# Mutating a nanobody against a FixH family protein

Our target was a FixH family protein from a Deltaproteobacteria bacterium: MTSRLLLLIPLSPLVACGPEAPATIVSAWSESGAALLSLDADTVSLGHDTLTLTVHDEVGEGLVGLSLTIEATMPDMGHGEGSVEILEEGGGVYLLTTHLDMTGLWILDGVILGEPADPFLLAVEAW

Our starting binder was this nanobody: QVQLVESGGGLVQPGGSLRLSCAASGSTSGIFSMGWYRQAPGEQRESVASMYTGGSTHYADSVKGRFTISRDNAKNTVALQMNSLKPEDTAVYYCHALSIRGVKYEMYWGQGTQVTVSS

Predicted starting complex, target first:
């Protein structure tokens, strides 16, 4: 008999399991060190895709109400055009909608707007 | 500063195999991804395979199932096993590494190694 747990659980909005934290695959601290920014994937689909950004303070509490910008550029002198739209979901969770038109590595050059502005840098690969 | 040294390119018949290797040296503590790009004459450079620090791997659709990226024991060396080679795989293959520290990044490139698949 297989001892491996089969995860046959369908996505269910009312299952008694506690809320799942988004997975953390790629993370970076903001320049000030006030925020830890984490993505739930290191890749996105070419063209349109989504991924989840979580933003926590130094003690692990979600940072809500942030004004964020993200510019997507290719570090390898590629000529792709990219954009990232951001929608706050709550609890320090932000949905990123990516529009990246070339395969390869992309830098997500972000800023937490404010006084002072607080930059951060993440990366994904588009496939 | 990081230096990347590639090896393993060459001429091979269709259906053959080659193994590329890339070793990183120098200030390697900030490297969080390594991989392979290729460029054929008159074509744009394209990503072939990548490995991130966490062990995730990604492949171009055109090579998936035929190419395998792996990490050597040194952790700063990646290899690309290329099986079932086709003429359309003919290109200069470049090792690359992305180093990120804080809000700065550096992309490093090897000199490239020619892979030619010809009958």
């Amino acid at each position: 008999m297989t001892s491996r747990l089969l995860l046959l659980i369908p996505l269910s909005p009312l299952v008694a399991c506690g809320p799942e934290a988004p997975a953390t695959i790629v993370s970076a601290w903001s320049e000030s060190g006030a925020a830890l920014l984490s993505l739930d994937a290191d890749t996105v689909s070419l063209g349109h895709d989504t991924l989840t950004l979580t933003v926590h303070d130094e003690v692990g509490e979600g940072l809500v109400g942030l004004s964020l910008t993200i510019e997507a550029t290719m570090p390898d002198m590629g000529h792709g055009e990219g954009s990232v739209e951001i929608l706050e979901e709550g609890g320090g969770v932000y949905l990123l909608t990516t529009h990246l038109d070339m395969t390869g590595l992309w830098i997500l050059d972000g800023v937490i707007l404010g006084e002072p502005a607080d930059p951060f840098l993440l990366a994904v690969e588009a496939w | 500063q990081v230096q990347l040294v590639e090896s393993g390119g060459g001429l091979v018949q269709p259906g053959g195999s080659l193994r590329l290797s890339c070793a990183a040296s120098g200030s390697t503590s900030g490297i969080f991804s390594m991989g392979w790009y290729r460029q054929a004459p008159g074509e744009q450079r394209e990503s072939v395979a990548s490995m991130y620090t966490g062990g995730s791997t990604h492949y171009a659709d055109s090579v998936k199932g035929r190419f395998t990226i792996s990490r050597d024991n040194a952790k700063n060396t990646v290899a690309l096993q290329m099986n079932s080679l086709k003429p359309e795989d003919t290109a200069v293959y470049y090792c690359h590494a992305l180093s990120i520290r804080g809000v700065k990044y550096e992309m490093y490139w090897g000199q490239g190694t020619q892979v030619t698949v010809s009958s």

The site combined target strands, carrying L105, I107, L121, A123, E125 and W127, with loops carrying D42, P75 and D76. Numbering runs sequentially along each chain, without an antibody scheme. All the structures and outcomes here were computed, not measured. Each variant was made from, and compared with, the best design so far, which I'll call the baseline.

## Y52F and Y105V

Introduced together, Y52F and Y105V were predicted to impair binding. Y52, in CDR2, had hydrogen-bonded to the target backbone at D42 and E125, while Y105, in CDR3, lay against target P75 and I107. Losing either the hydroxyl at 52 or the ring at 105 might explain this, but the variant had no reliable pose.

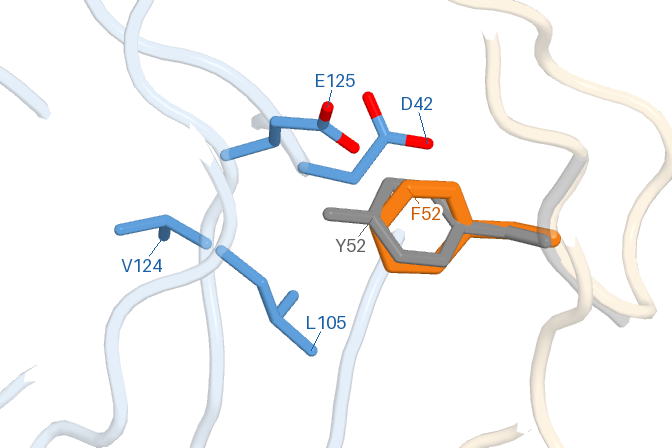
Y52F overlaid on the baseline pose near target D42 and E125, with the old side chain gray, the new orange and the target blue. Each close-up shows one of several predicted models, with close polar atoms joined by dashes; the text counts only contacts that most of the models share.

## Y105Q

The modelled interface for Y105Q was likely worse than the baseline's. Its placement was uncertain, but flexible, polar glutamine probably covered the target's nonpolar P75 and I107 less well than a ring.

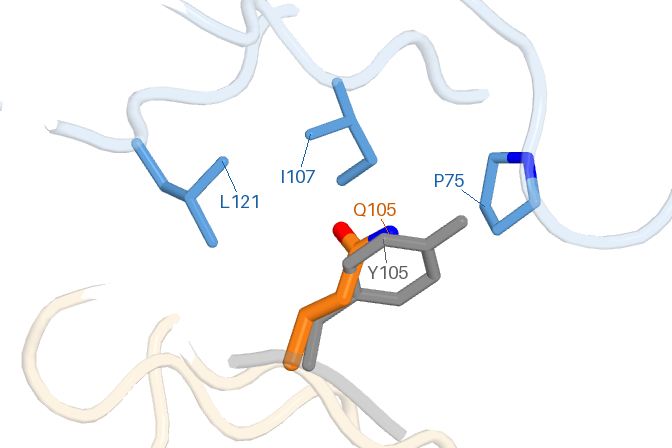
Y105Q beside target P75, I107 and L121.

## S56T

S56T was predicted to preserve affinity. This CDR2 residue traded a hydrogen bond to target D42 for packing against it, and binder Y52 lost its bond to the target's E125 backbone. The changes may have cancelled, and the baseline stayed.

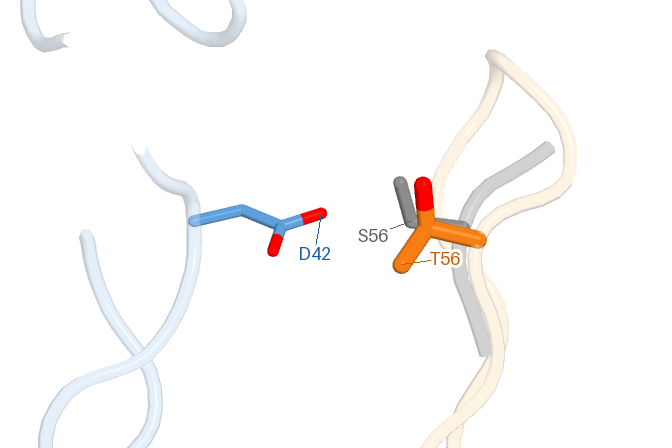
S56T beside target D42.

## V103N

The V103N variant was expected to bind worse. In CDR3, valine had rested on target E31, P119 and F120. No dependable pose emerged, though a polar amide plausibly suited those proline and phenylalanine rings poorly.

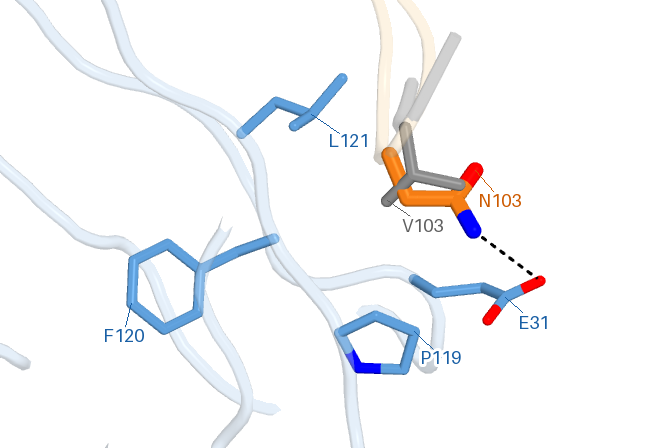
V103N near target E31, P119 and F120.

## Y52S, S56I and G102A

Together, Y52S, S56I and G102A impaired predicted binding. They removed two side chains that hydrogen-bonded to target D42, and added a methyl where CDR3 grazed target L121. Without a trustworthy pose, we can't assign the blame.

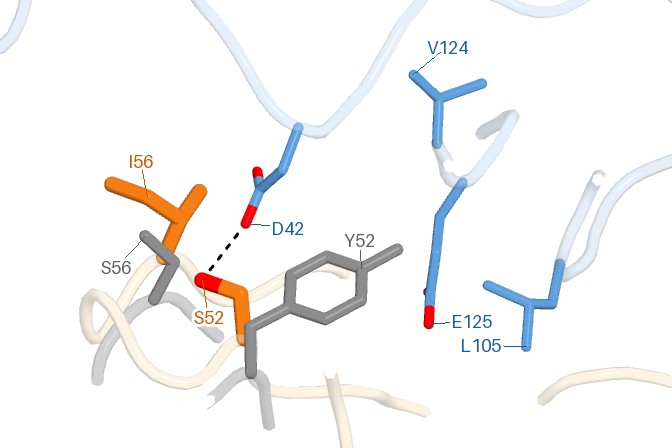
Y52S and S56I near target D42 and E125.

## Y59D and Y105P

With Y59D and Y105P, the computed interface was likely worse. Binder Y59 had only brushed target W127, so I suspect the proline, which removed the ring covering target P75 and I107 and may have distorted CDR3. The pose was unresolved.

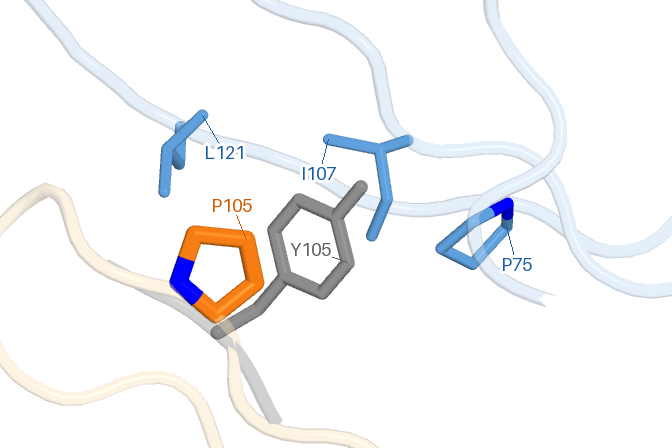
Y105P beside target P75 and I107.

## F32G

F32G was predicted to reduce affinity. The CDR1 phenylalanine had leaned on target A123. Glycine offers no side chain and can loosen a loop, a plausible cause, although the variant couldn't be placed reliably.

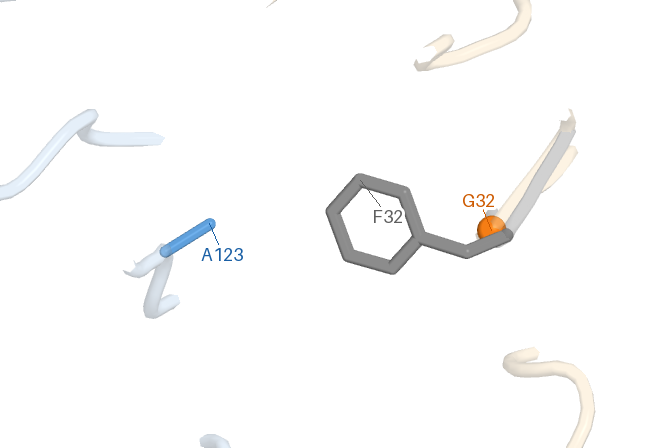
F32G overlaid on the baseline pose beside target A123.

## I100Y

The I100Y variant bound worse in the prediction. This CDR3 isoleucine had met target L121. Tyrosine may have been too bulky there, but no firm pose confirmed that.

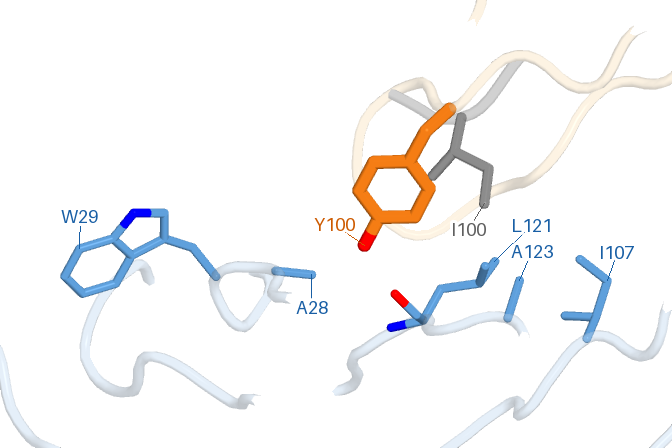
I100Y overlaid on the baseline pose near target I107, L121 and A123.

## H58N

In this binder, H58N was predicted to improve binding greatly, and it became the baseline. The CDR2 histidine had hydrogen-bonded to target D42 and touched T43 and W127; the smaller asparagine kept the W127 contact.

The pose shifted, bringing binder F32 against target D42 and L105, and binder Y52 against target T43, while binder Y37 and Y52 lost their bonds to the target backbone. The gain may have come from this reseating.

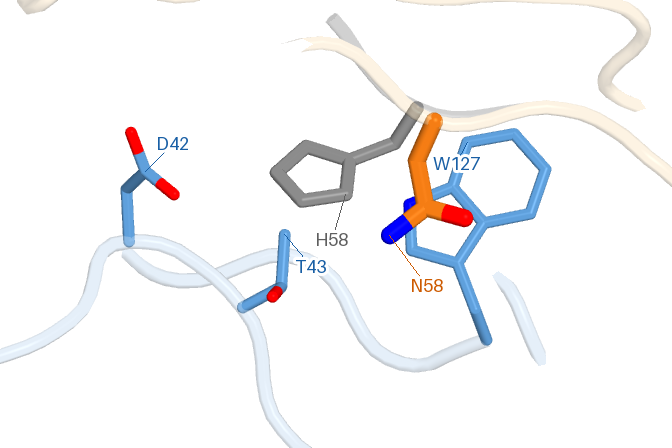
H58N near target D42, T43 and W127.

## M107E

The modelled interface for M107E was likely far worse than the new baseline's. The CDR3 methionine had covered target P75 and L105. No convincing pose emerged, but burying a charge on that greasy patch would presumably be costly.

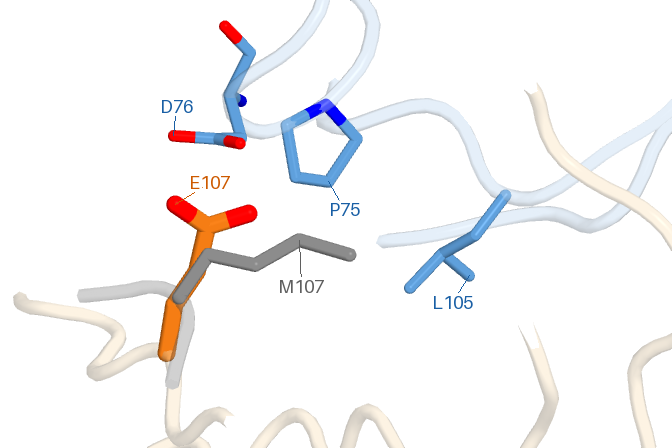
M107E near target P75, D76 and L105.

## S29I, F32Y and V103I

S29I, F32Y and V103I were predicted to preserve affinity, and weren't kept. The pose moved, leaving CDR1's I29 and Y32 without stable contacts, while I103 retained valine's partners. Binder M107 lost target L105, but binder Y37 bonded to target E125, and binder I100 reached target I25 and L122, perhaps compensating.

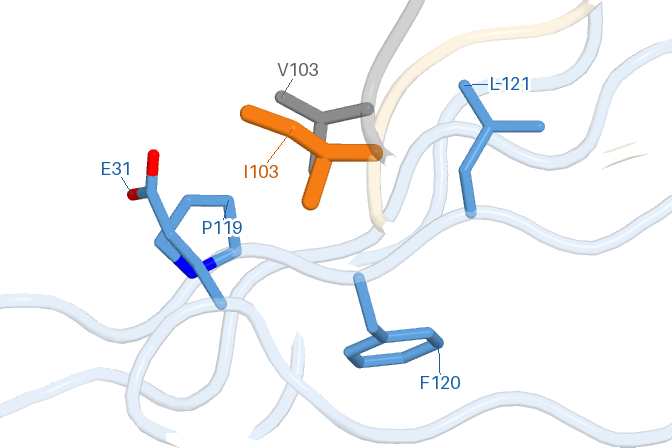
V103I near target E31, P119 and F120.

## S29N, Y52L and Y59E

The variant with S29N, Y52L and Y59E was expected to bind better, and all three were carried forward. Leucine stayed against target D42 and E125, giving up tyrosine's hydrogen bonds to E125 and W127. Binder N29 made no lasting contact, and E59 only skimmed target W127. These contacts don't explain the gain, but those bonds were apparently dispensable.

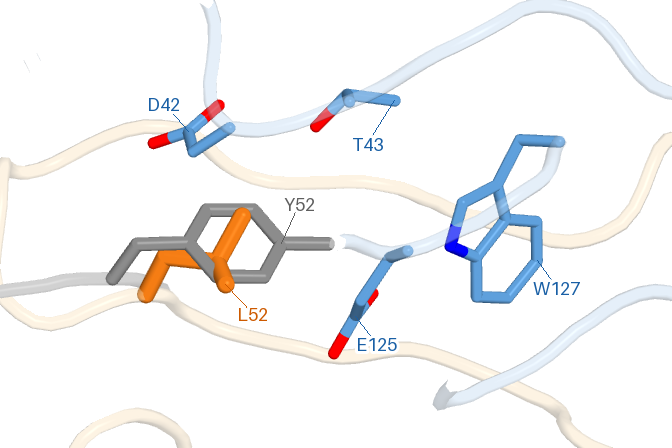
Y52L near target D42, E125 and W127.

## F32Y, L52N and T53S

Introducing F32Y, L52N and T53S impaired predicted binding. Binder Y32 bonded to the target's A123 backbone but lost contact with D42, L105 and V124. Binder N52 bonded to target D42, and S53 stayed uninvolved. The new hydrogen bonds seemingly didn't repay the lost packing.

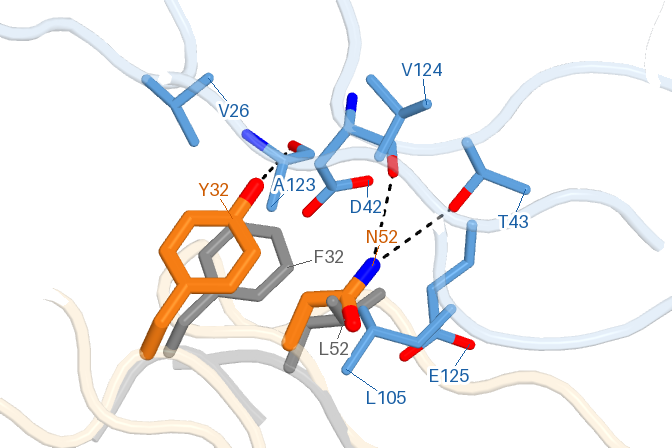
F32Y and L52N near target D42, A123 and E125.

## S33Y and L52G

For S33Y with L52G, the computed interface was likely worse. The CDR1 tyrosine settled on target L105 and E125, and the binder's G54 backbone bonded to target D42. However, G52 scarcely reached leucine's partners, D42 and E125, a loss that may have outweighed both gains.

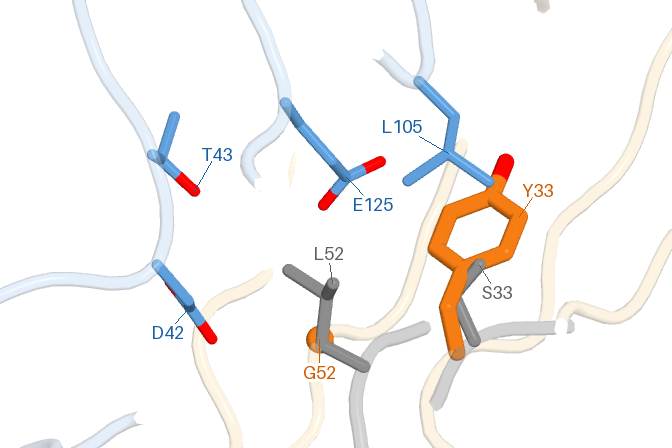
L52G and S33Y near target D42, L105 and E125.

## G30P, N58T and V103P

G30P, N58T and V103P were predicted to reduce affinity sharply. Binder T58 added a hydrogen bond to target W127, binder P103 lost target F120, and position 30 still made no steady contact. Such modest changes hardly explain the drop; the prolines may have strained their loops.

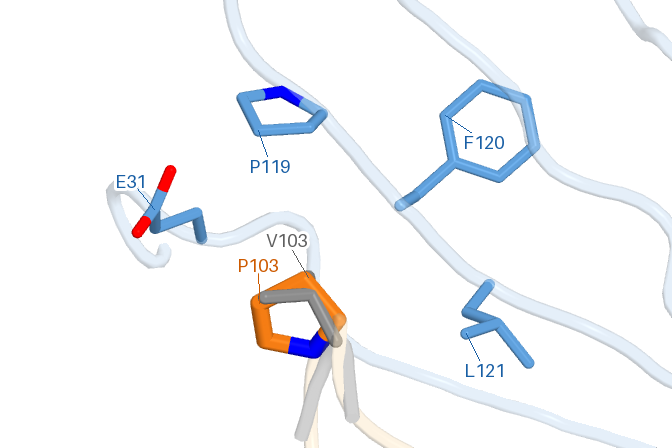
V103P near target E31, P119 and F120.

## F32W and S56T

The variant with F32W and S56T was modelled to bind better and became the baseline. Tryptophan lost target V26 but kept D42, L105, A123 and V124, perhaps covering them more fully. Threonine held the hydrogen bond to target D42 and added packing. S56T alone had been neutral, but in an earlier pose, so either mutation could have contributed.

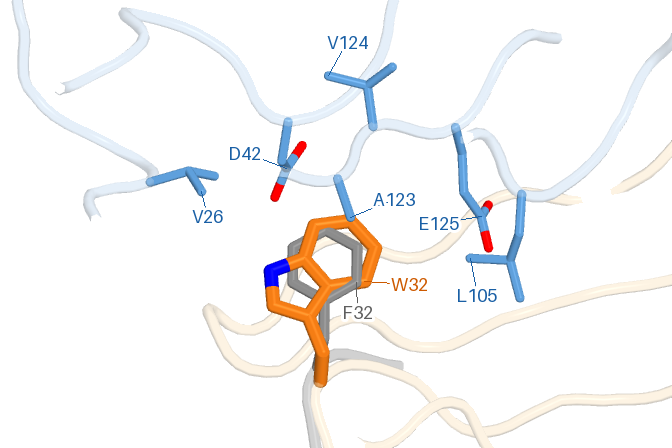
F32W near target D42, L105, A123 and V124.

## L98Y and V103I

Together, L98Y and V103I severely impaired predicted binding. In CDR3, L98 had spanned target P75, L105 and I107; tyrosine kept L105 but left the others and bonded to D76. Binder I103 exchanged target P119 for L121, and binder M107 lost target L105. Since V103I had appeared in a neutral variant, I suspect the bulkier, more polar Y98.

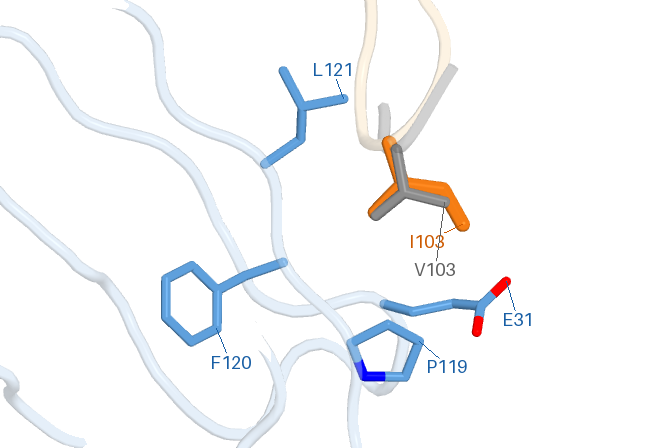
V103I near target E31, F120 and L121.

## W32L and T57A

With W32L and T57A, the modelled interface was likely far worse. Leucine touched only target I25, abandoning all of tryptophan's partners, and binder Y37 lost its bond to target D76. Binder position 57 had no stable contact before or after, making the missing ring the likelier cause.

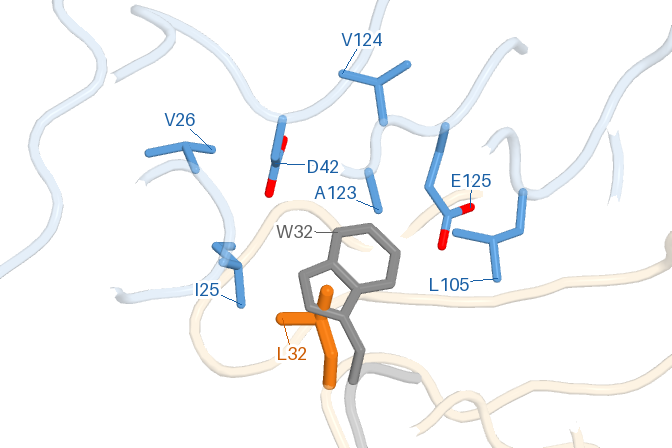
W32L near target I25, D42, L105 and A123.

## What this target wants

The best design carried S29N, F32W, Y52L, S56T, H58N and Y59E. Its interface was confidently modelled, and it was predicted to bind far better than the start.

Here is its sequence: QVQLVESGGGLVQPGGSLRLSCAASGSTNGIWSMGWYRQAPGEQRESVASMLTGGTTNEADSVKGRFTISRDNAKNTVALQMNSLKPEDTAVYYCHALSIRGVKYEMYWGQGTQVTVSS

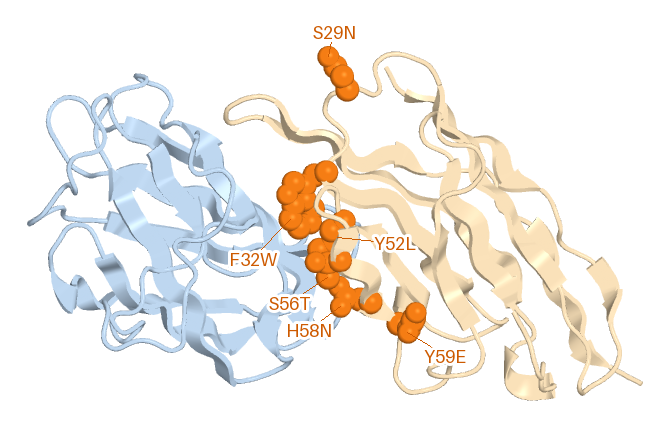
The final complex, with the target pale blue, the binder pale orange and mutated side chains as orange spheres.

So what did the predictions favor? In CDR3, they favored largely nonpolar coverage: binder L98, Y105 and M107 over the target's P75, L105 and I107 patch, I100 on target L121, and V103 on target P119 and F120. In CDR1, they favored a large aromatic at 32, reaching target L105 and A123.

Around the target's acidic D42 and E125, they favored leucine at binder position 52, with small hydrogen-bonding residues at 50, 56 and 58. H58N was the only gain traced to a single mutation. Framework Y37 and W109 met target D76, and S47 met target W127.

The predictions argued against a negative charge at binder position 107, amides at 103 or 105, tyrosine at 100 and losing the ring at 32. Less certainly, they disfavored loop prolines and trading nonpolar packing for extra hydrogen bonds.